Side-chain edits in an antibody Fv against an FeS cluster biogenesis protein

The target was an FeS cluster biogenesis domain-containing protein from Francisellaceae.

Target sequence: MVEVFDPNNSILEVTVAAAKHFEKHLAKDSNNIGIYVGTKLMGCSGLAYDIDFVTQQPADTTVVDQQGLRFFVSNKSMNFLNGLRIDYVKHDFGLYKLEYTNPNESARCGCGESFTV

Starting Fv, numbered sequentially along each chain: VH: EVQLLESGGGLVQPGGSLRLSCAASGFSISTANMSWVRQAPGKGLEWVSSIYGLTLITYYADSVKGRFTISRDNSKNTLYLQMNSLRAEDTAVYYCARRGLYERDAINAFDVWGQGTTVTVSS VL: QAVLTQPASLSASPGASASLTCTLRSGLSAGDYFFYWYQQKPGSPPQYLLRYKSESEKQQGSGVPSRFSGSKDASANAGILLISGLQSEDEADYYCMINLGNGRVFGGGTKLTVL

A model of the two together, with the target as the first chain:
Amino acid sequence: MVEVFDPNNSILEVTVAAAKHFEKHLAKDSNNIGIYVGTKLMGCSGLAYDIDFVTQQPADTTVVDQQGLRFFVSNKSMNFLNGLRIDYVKHDFGLYKLEYTNPNESARCGCGESFTV
Amino acid sequence: EVQLLESGGGLVQPGGSLRLSCAASGFSISTANMSWVRQAPGKGLEWVSSIYGLTLITYYADSVKGRFTISRDNSKNTLYLQMNSLRAEDTAVYYCARRGLYERDAINAFDVWGQGTTVTVSS
Amino acid sequence: QAVLTQPASLSASPGASASLTCTLRSGLSAGDYFFYWYQQKPGSPPQYLLRYKSESEKQQGSGVPSRFSGSKDASANAGILLISGLQSEDEADYYCMINLGNGRVFGGGTKLTVL
């Protein structure tokens, strides 16, 4: 058996639970090829994760293959994103949410939606 | 080497059933998006069904909905197509195919095809 | 109405160019879709050649010669497979495909004869 080798897999770790969540969204349109992972500015703490489902490789991204899915990680945000772990976990009241674990974060705002470096 | 090998084709009467198999080697089917594509004698290609690797979400062409079921067995690295209530119009060579992800130049194309297995529905 | 229509046959001389059309039915715009192209020789499964949506959104299959390329004819609502410098080995059936909704649709195929 030939395993798929991806030298970039240390950039991003995705759990099976998160991958299933992403694949469910990818499957809504057969033109989708992968998931964009970046950051965007937000008011209270500066940055938030930016996730999008894409039909082509976005400009200025690095390809990371995880769980049989293709992720396009923003090169502009790479210094912050390197080492990111994405999970999909049950929270209070039974709601499932994406959970981001990133060693490069310094703090998060009270809402949990943004962070500082 | 990445390969797909179909089997289970044959001659069957209208209304009958048949199960096709597609043995995969050189990659794990458990994370792959797999499809069946058929080709009637002297005709073009027709997509039949797909299954997504992680969620096992399935889709079918309208011509086969309710009659065909796509599935897989990860322990055998094998894709299946259960065909019920067969009709003369189902006569074709059936190919299994993988949706490209692992070859960057074949993303979202059918990048690996088997040799096909022939199904003939005839009284 | 077929979603994708291809001419049944096309002939061209060795060394010439062939332009294989794949017309999308009215109500859909060719500009919105990647057109995927496959080559099939007798007794063999199809092989992926390339995909094309625009000059900035295209991709050549691994090992596919550069004489194969994609384009579009907006006035005809069609994807185009261009084959330049035709060789005898290019004699084959050619299929276009699009991803539509959660499925796939193939054209009827064009038999290219090189003579």

All structures and changes in binding described here were predicted by computation, and none was measured.

The first mutant, heavy-chain N108Y, scored below the starting design, which remained the parent, the best design so far and the basis for the next edit. In CDR-H3, the asparagine had hydrogen-bonded to the backbone of target S30. The tyrosine instead bonded to the backbone of target I33 and lay against that residue. The shorter amide probably suited this target loop better.

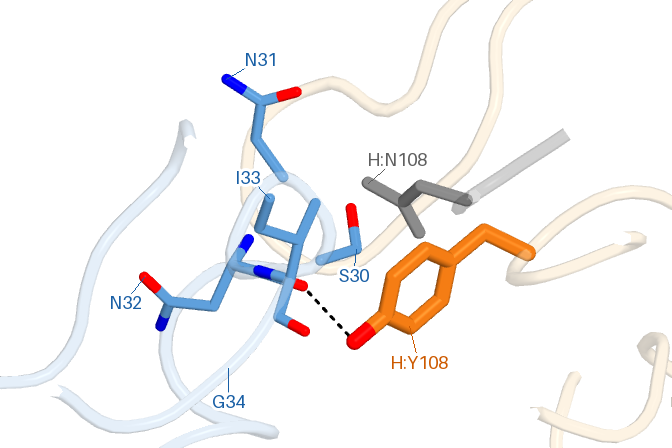
Heavy-chain N108Y beside target S30 to G34, with the old side chain gray, the new one orange and target residues blue. Only one of the repeated predictions is pictured each time, with dashes for its possible hydrogen bonds; the text counts only contacts that most of the models share.

Heavy-chain L54Q+R99Y scored far below the parent, and no reliable binding geometry emerged. The CDR-H2 leucine had rested on A19, K20 and E23 of the target helix, while the CDR-H3 arginine had only grazed target S30. A polar glutamine may have been a poor substitute on that helical surface, although the two edits were not separated.

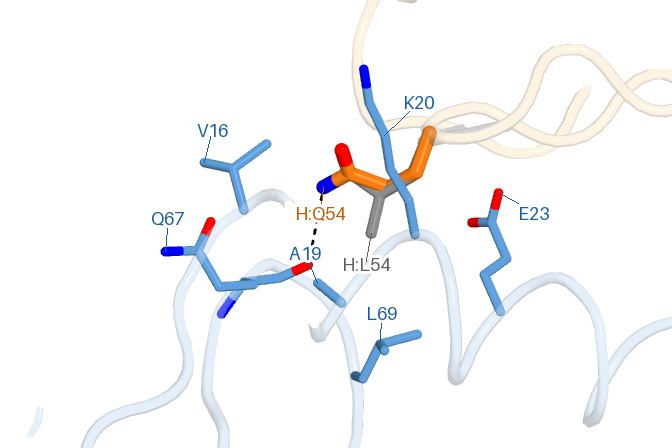
Heavy-chain L54Q near target A19, K20, E23 and L69.

Heavy-chain T55Y+R104Y also scored far below the parent and could not be placed on the target with confidence. The threonine had fitted against target K20, E23 and K24, hydrogen-bonding to E23 through both backbone and side chain. The arginine had made no lasting contact. Crowding of the helix by the new ring at position 55 was therefore the likelier cause.

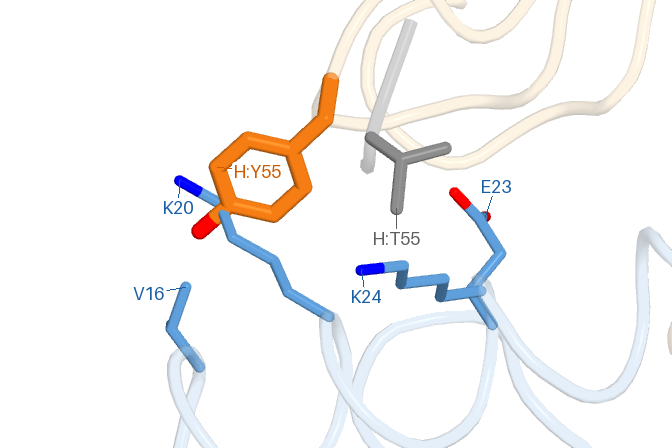
Heavy-chain T55Y, overlaid on the parent's pose, with target K20, E23 and K24.

With heavy-chain G26A+L54V, the design scored far below the parent, and its position on the target became uncertain. The CDR-H1 glycine had lacked a steady partner, whereas the leucine had covered target A19, K20 and E23. Valine is hydrophobic too, but shorter and branched nearer the backbone, so it may have failed to fill that space. An effect of the alanine on loop shape could not be excluded.

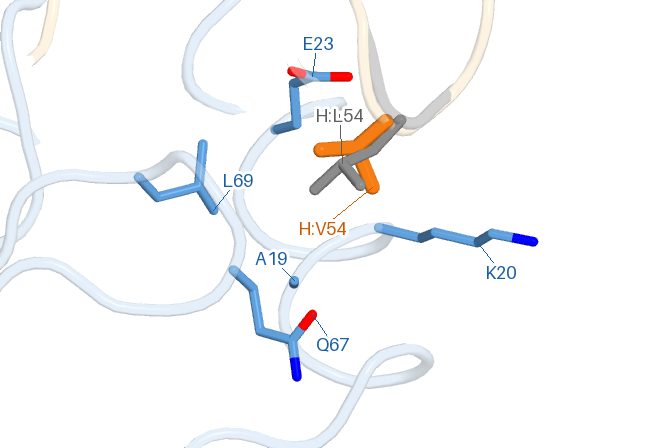
Heavy-chain L54V beside target A19, K20 and E23.

Heavy-chain Y52F + light-chain G101H scored far below the parent, leaving no dependable model of the complex. The tyrosine had leaned on target E23 and A27, and phenylalanine removed only its hydroxyl. The CDR-L3 glycine had used its backbone to hydrogen-bond with target S30. Putting histidine there was the more drastic change, though either edit could have contributed.

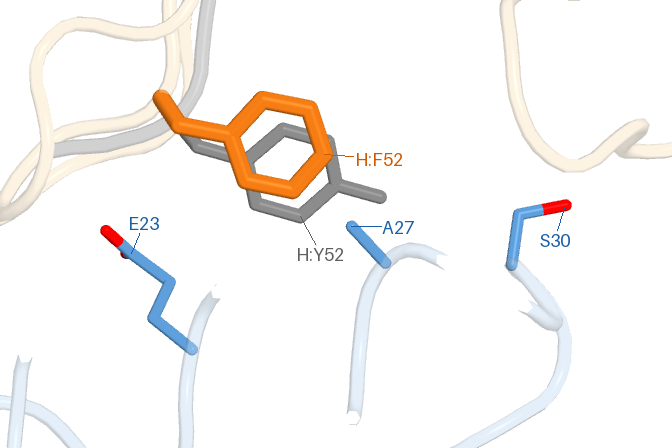
Heavy-chain Y52F with target E23, A27 and S30.

The mutant with heavy-chain Y52R+Y59R scored far below the parent and had no well-defined placement. It gave up one ring that had lain on target E23 and A27 and another whose hydroxyl had bonded to the A27 backbone. Flexible arginines probably replaced these poorly, and their charge may have been unwelcome beside a lysine-rich helix.

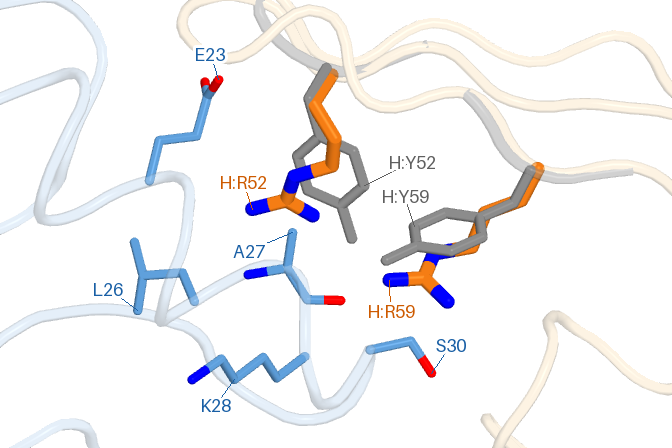
Heavy-chain Y52R+Y59R, overlaid on the parent's pose, near target E23, A27 and K28.

Light-chain G101S scored far below the parent. The glycine had formed backbone hydrogen bonds with target S30, including one from main chain to main chain, and with serine the complex could no longer be modelled confidently. Because one small side chain was enough, the position appeared to need either the close approach or the unusual backbone angles that glycine permits. That could also explain the earlier histidine mutant.

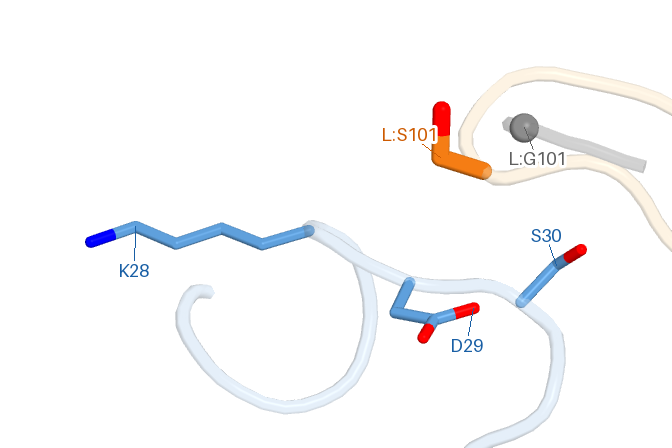
Light-chain G101S beside target K28, D29 and S30.

Heavy-chain L101I scored about level with the parent and was not kept. The leucine had touched target G68, while the isoleucine found no regular partner. This CDR-H3 contact seemed to contribute little.

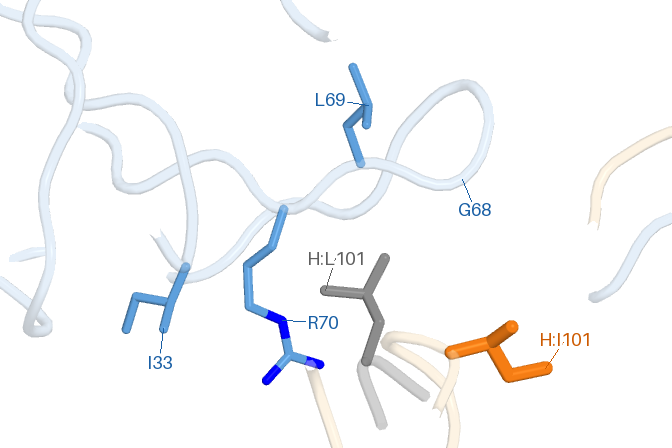
Heavy-chain L101I near target I33, G68, L69 and R70.

Heavy-chain F27Y+S28Y scored much the same as the parent, which was retained. Neither CDR-H1 position engaged the target steadily, before or after. Elsewhere, heavy-chain Y102 gained contact with target L69 and R70, and heavy-chain L101 left target G68, with no evident net benefit.

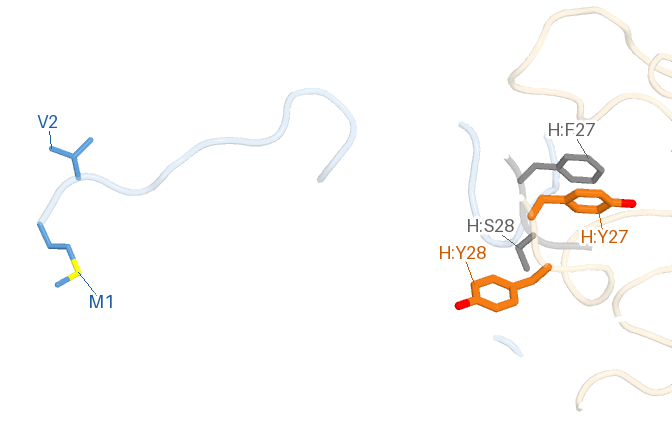
Heavy-chain F27Y+S28Y with target M1 and V2.

On its own, heavy-chain F27Y again scored on a par with the parent and was set aside. Neither ring held a contact with the target, so the added hydroxyl apparently had nothing to offer the interface.

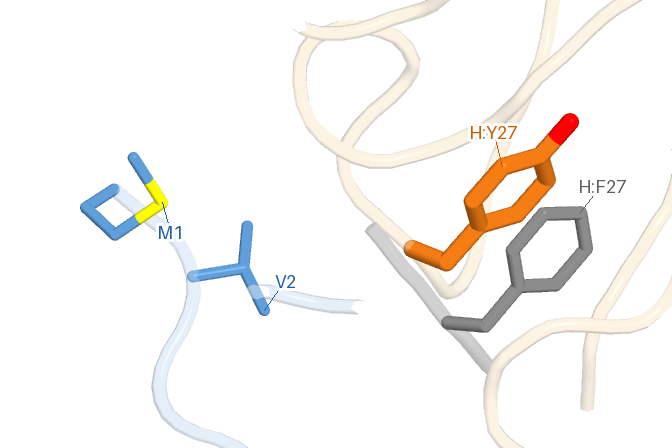
Heavy-chain F27Y with target M1 and V2.

Light-chain N102T scored above the parent and was carried forward. The asparagine had brushed target A27 and S30. The threonine did likewise and also skimmed target K28, while heavy-chain L101 lost its contact with target G68. These marginal changes did not explain the gain. One possibility was that the branched threonine steadied CDR-L3 next to its glycine at position 101.

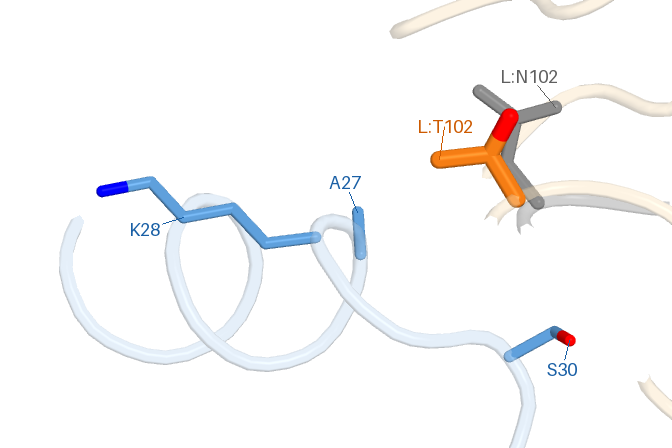
Light-chain N102T beside target A27, K28 and S30.

Heavy-chain L54I+I107L scored about even with the new parent and was not adopted. Isoleucine 54 kept the contacts with target A19, E23 and L69, along with the backbone hydrogen bond to E23, and added K20. Leucine 107 stayed on target I33 and also reached R70. Exchanging hydrophobic side chains of equal size was thus tolerated, in contrast to the mutants carrying glutamine or valine at heavy-chain position 54.

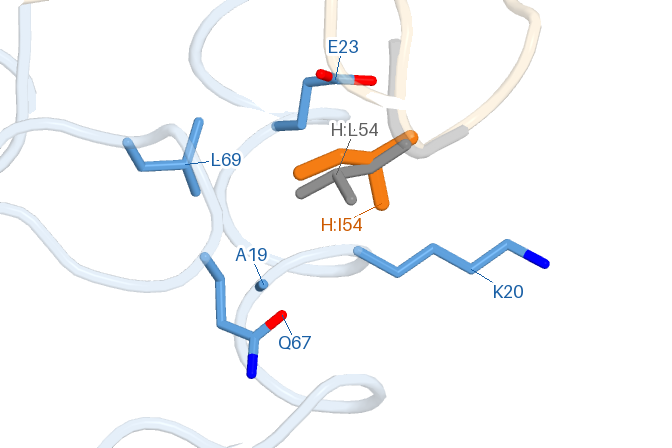
Heavy-chain L54I near target A19, K20, E23 and L69.

Heavy-chain T55F+Y102M scored far below the parent, with no trustworthy arrangement of the two proteins. Phenylalanine removed the threonine hydroxyl that had bonded to target E23 and again put a ring against the helix. The tyrosine at 102 had contacted target D65 and G68 and hydrogen-bonded to the backbones of G68 and L69. Both losses might have mattered, but the resemblance to the T55Y mutant suggested limited room at position 55.

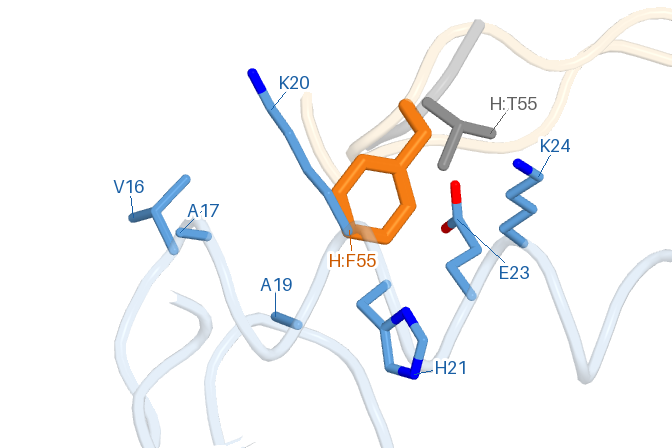
Heavy-chain T55F, overlaid on the parent's pose, with target K20, E23 and K24.

Heavy-chain Y102L + light-chain E57N scored above the parent, and both edits were kept. The leucine gave up the tyrosine's hydrogen bonds to target G68 and L69, but lay along D65, G68, L69 and R70 and retained the backbone bond to R70. In CDR-L2, the asparagine stayed against target Q56, trading the glutamate's hydrogen bond with that residue for one to the backbone of target Q57. Light-chain F34 also gained contact with target Q56, and light-chain K53 bonded to target T55. A closer fit of the light chain on this loop may have helped, although neither edit could be credited alone.

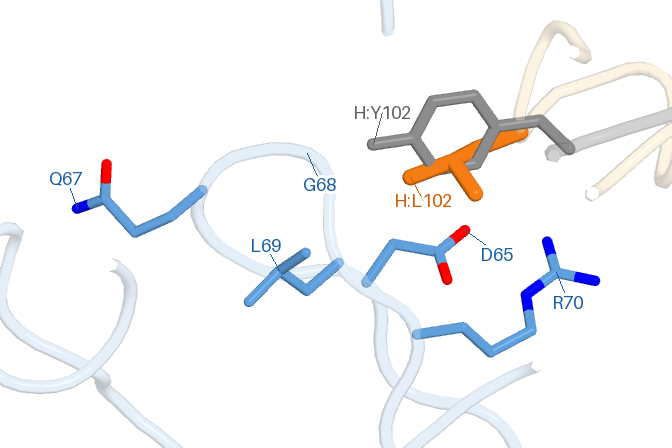
Heavy-chain Y102L beside target D65, G68, L69 and R70.

Heavy-chain G53P + light-chain R104Q scored above that parent and replaced it. The glycine had scarcely reached target E23, whereas the proline sat against it. Light-chain position 104 had only a glancing contact with target S30 in either form. Heavy-chain L54 gained contact with target K20 and heavy-chain R99 bonded to the backbone of target S30, while heavy-chain L102 lost its backbone bond to target R70. Proline may have stiffened CDR-H2 in a shape suited to the helix, but its effect was not separated from that of removing the arginine's charge.

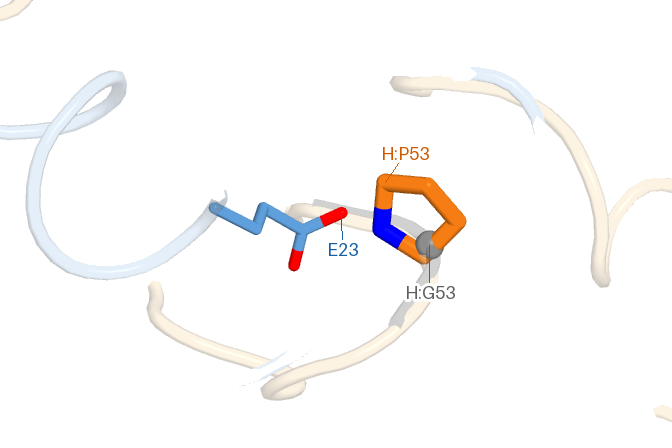
Heavy-chain G53P with target E23.

With heavy-chain E103D + light-chain G101D, the design scored far below the parent. The heavy-chain change merely introduced a faint contact with target R70. The light-chain aspartate lost the glycine's hydrogen bonds to target S30 and only grazed K28 and S30. Given the serine result, losing the glycine was the probable cause.

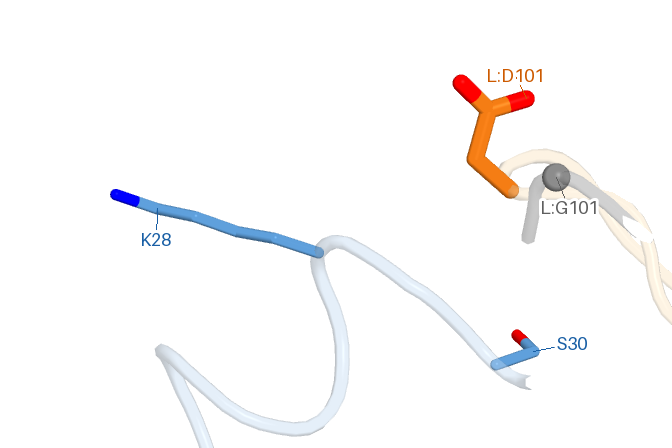
Light-chain G101D near target K28 and S30.

Heavy-chain L102W + light-chain N99Y scored below the parent and was discarded. The leucine by then made little contact, just brushing target R70, whereas tryptophan met target D65 and restored the backbone bond to R70. The tyrosine lay on target S30 and N31, as the asparagine had. However, light-chain D32 and Y33 lost their contacts with target N31, and light-chain K53 lost its bond to target T55. The added bulk of one or both edits may have displaced these neighbours.

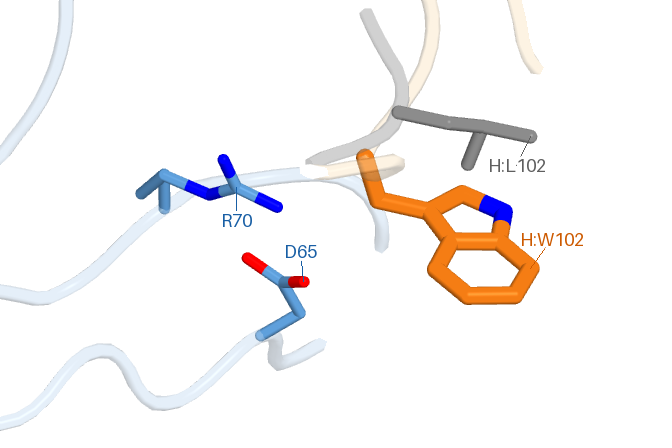
Heavy-chain L102W with target D65 and R70.

The best design combined heavy-chain G53P+Y102L with light-chain E57N+N102T+R104Q. It scored far above the starting Fv, and its interface was predicted with confidence.

Final sequence: VH: EVQLLESGGGLVQPGGSLRLSCAASGFSISTANMSWVRQAPGKGLEWVSSIYPLTLITYYADSVKGRFTISRDNSKNTLYLQMNSLRAEDTAVYYCARRGLLERDAINAFDVWGQGTTVTVSS VL: QAVLTQPASLSASPGASASLTCTLRSGLSAGDYFFYWYQQKPGSPPQYLLRYKSESNKQQGSGVPSRFSGSKDASANAGILLISGLQSEDEADYYCMINLGTGQVFGGGTKLTVL

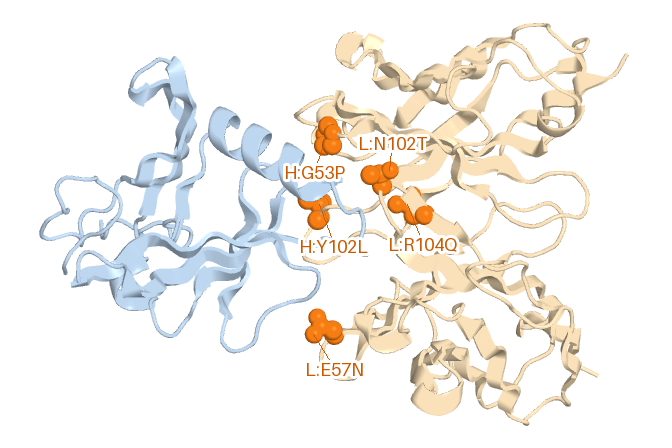
The final complex, with the target pale blue, the binder pale orange and side chains that differ from the start as orange spheres.

The predictions favored a binder that held both the target helix and the loop following it. On the helix, from A19 to A27, the preferred heavy-chain set was tyrosines at 52 and 59, proline at 53, leucine or isoleucine at 54, a small hydrogen-bonding threonine at 55 and isoleucine at 57. Around target S30, the predictions favored glycine at light-chain 101, threonine beside it at 102, and a compact asparagine at heavy-chain 108. Leucine or isoleucine at heavy-chain 107 covered target I33, while polar light-chain K53 and N57 bonded to the target loop from T55 to Q57.

The clearest thing to avoid was a side chain at light-chain 101, and tyrosine at heavy-chain 108 was also disfavored on its own. Paired edits argued, less directly, against rings at heavy-chain 55, glutamine or valine at heavy-chain 54, arginines in place of the CDR-H2 tyrosines, and large aromatics together at heavy-chain 102 and light-chain 99.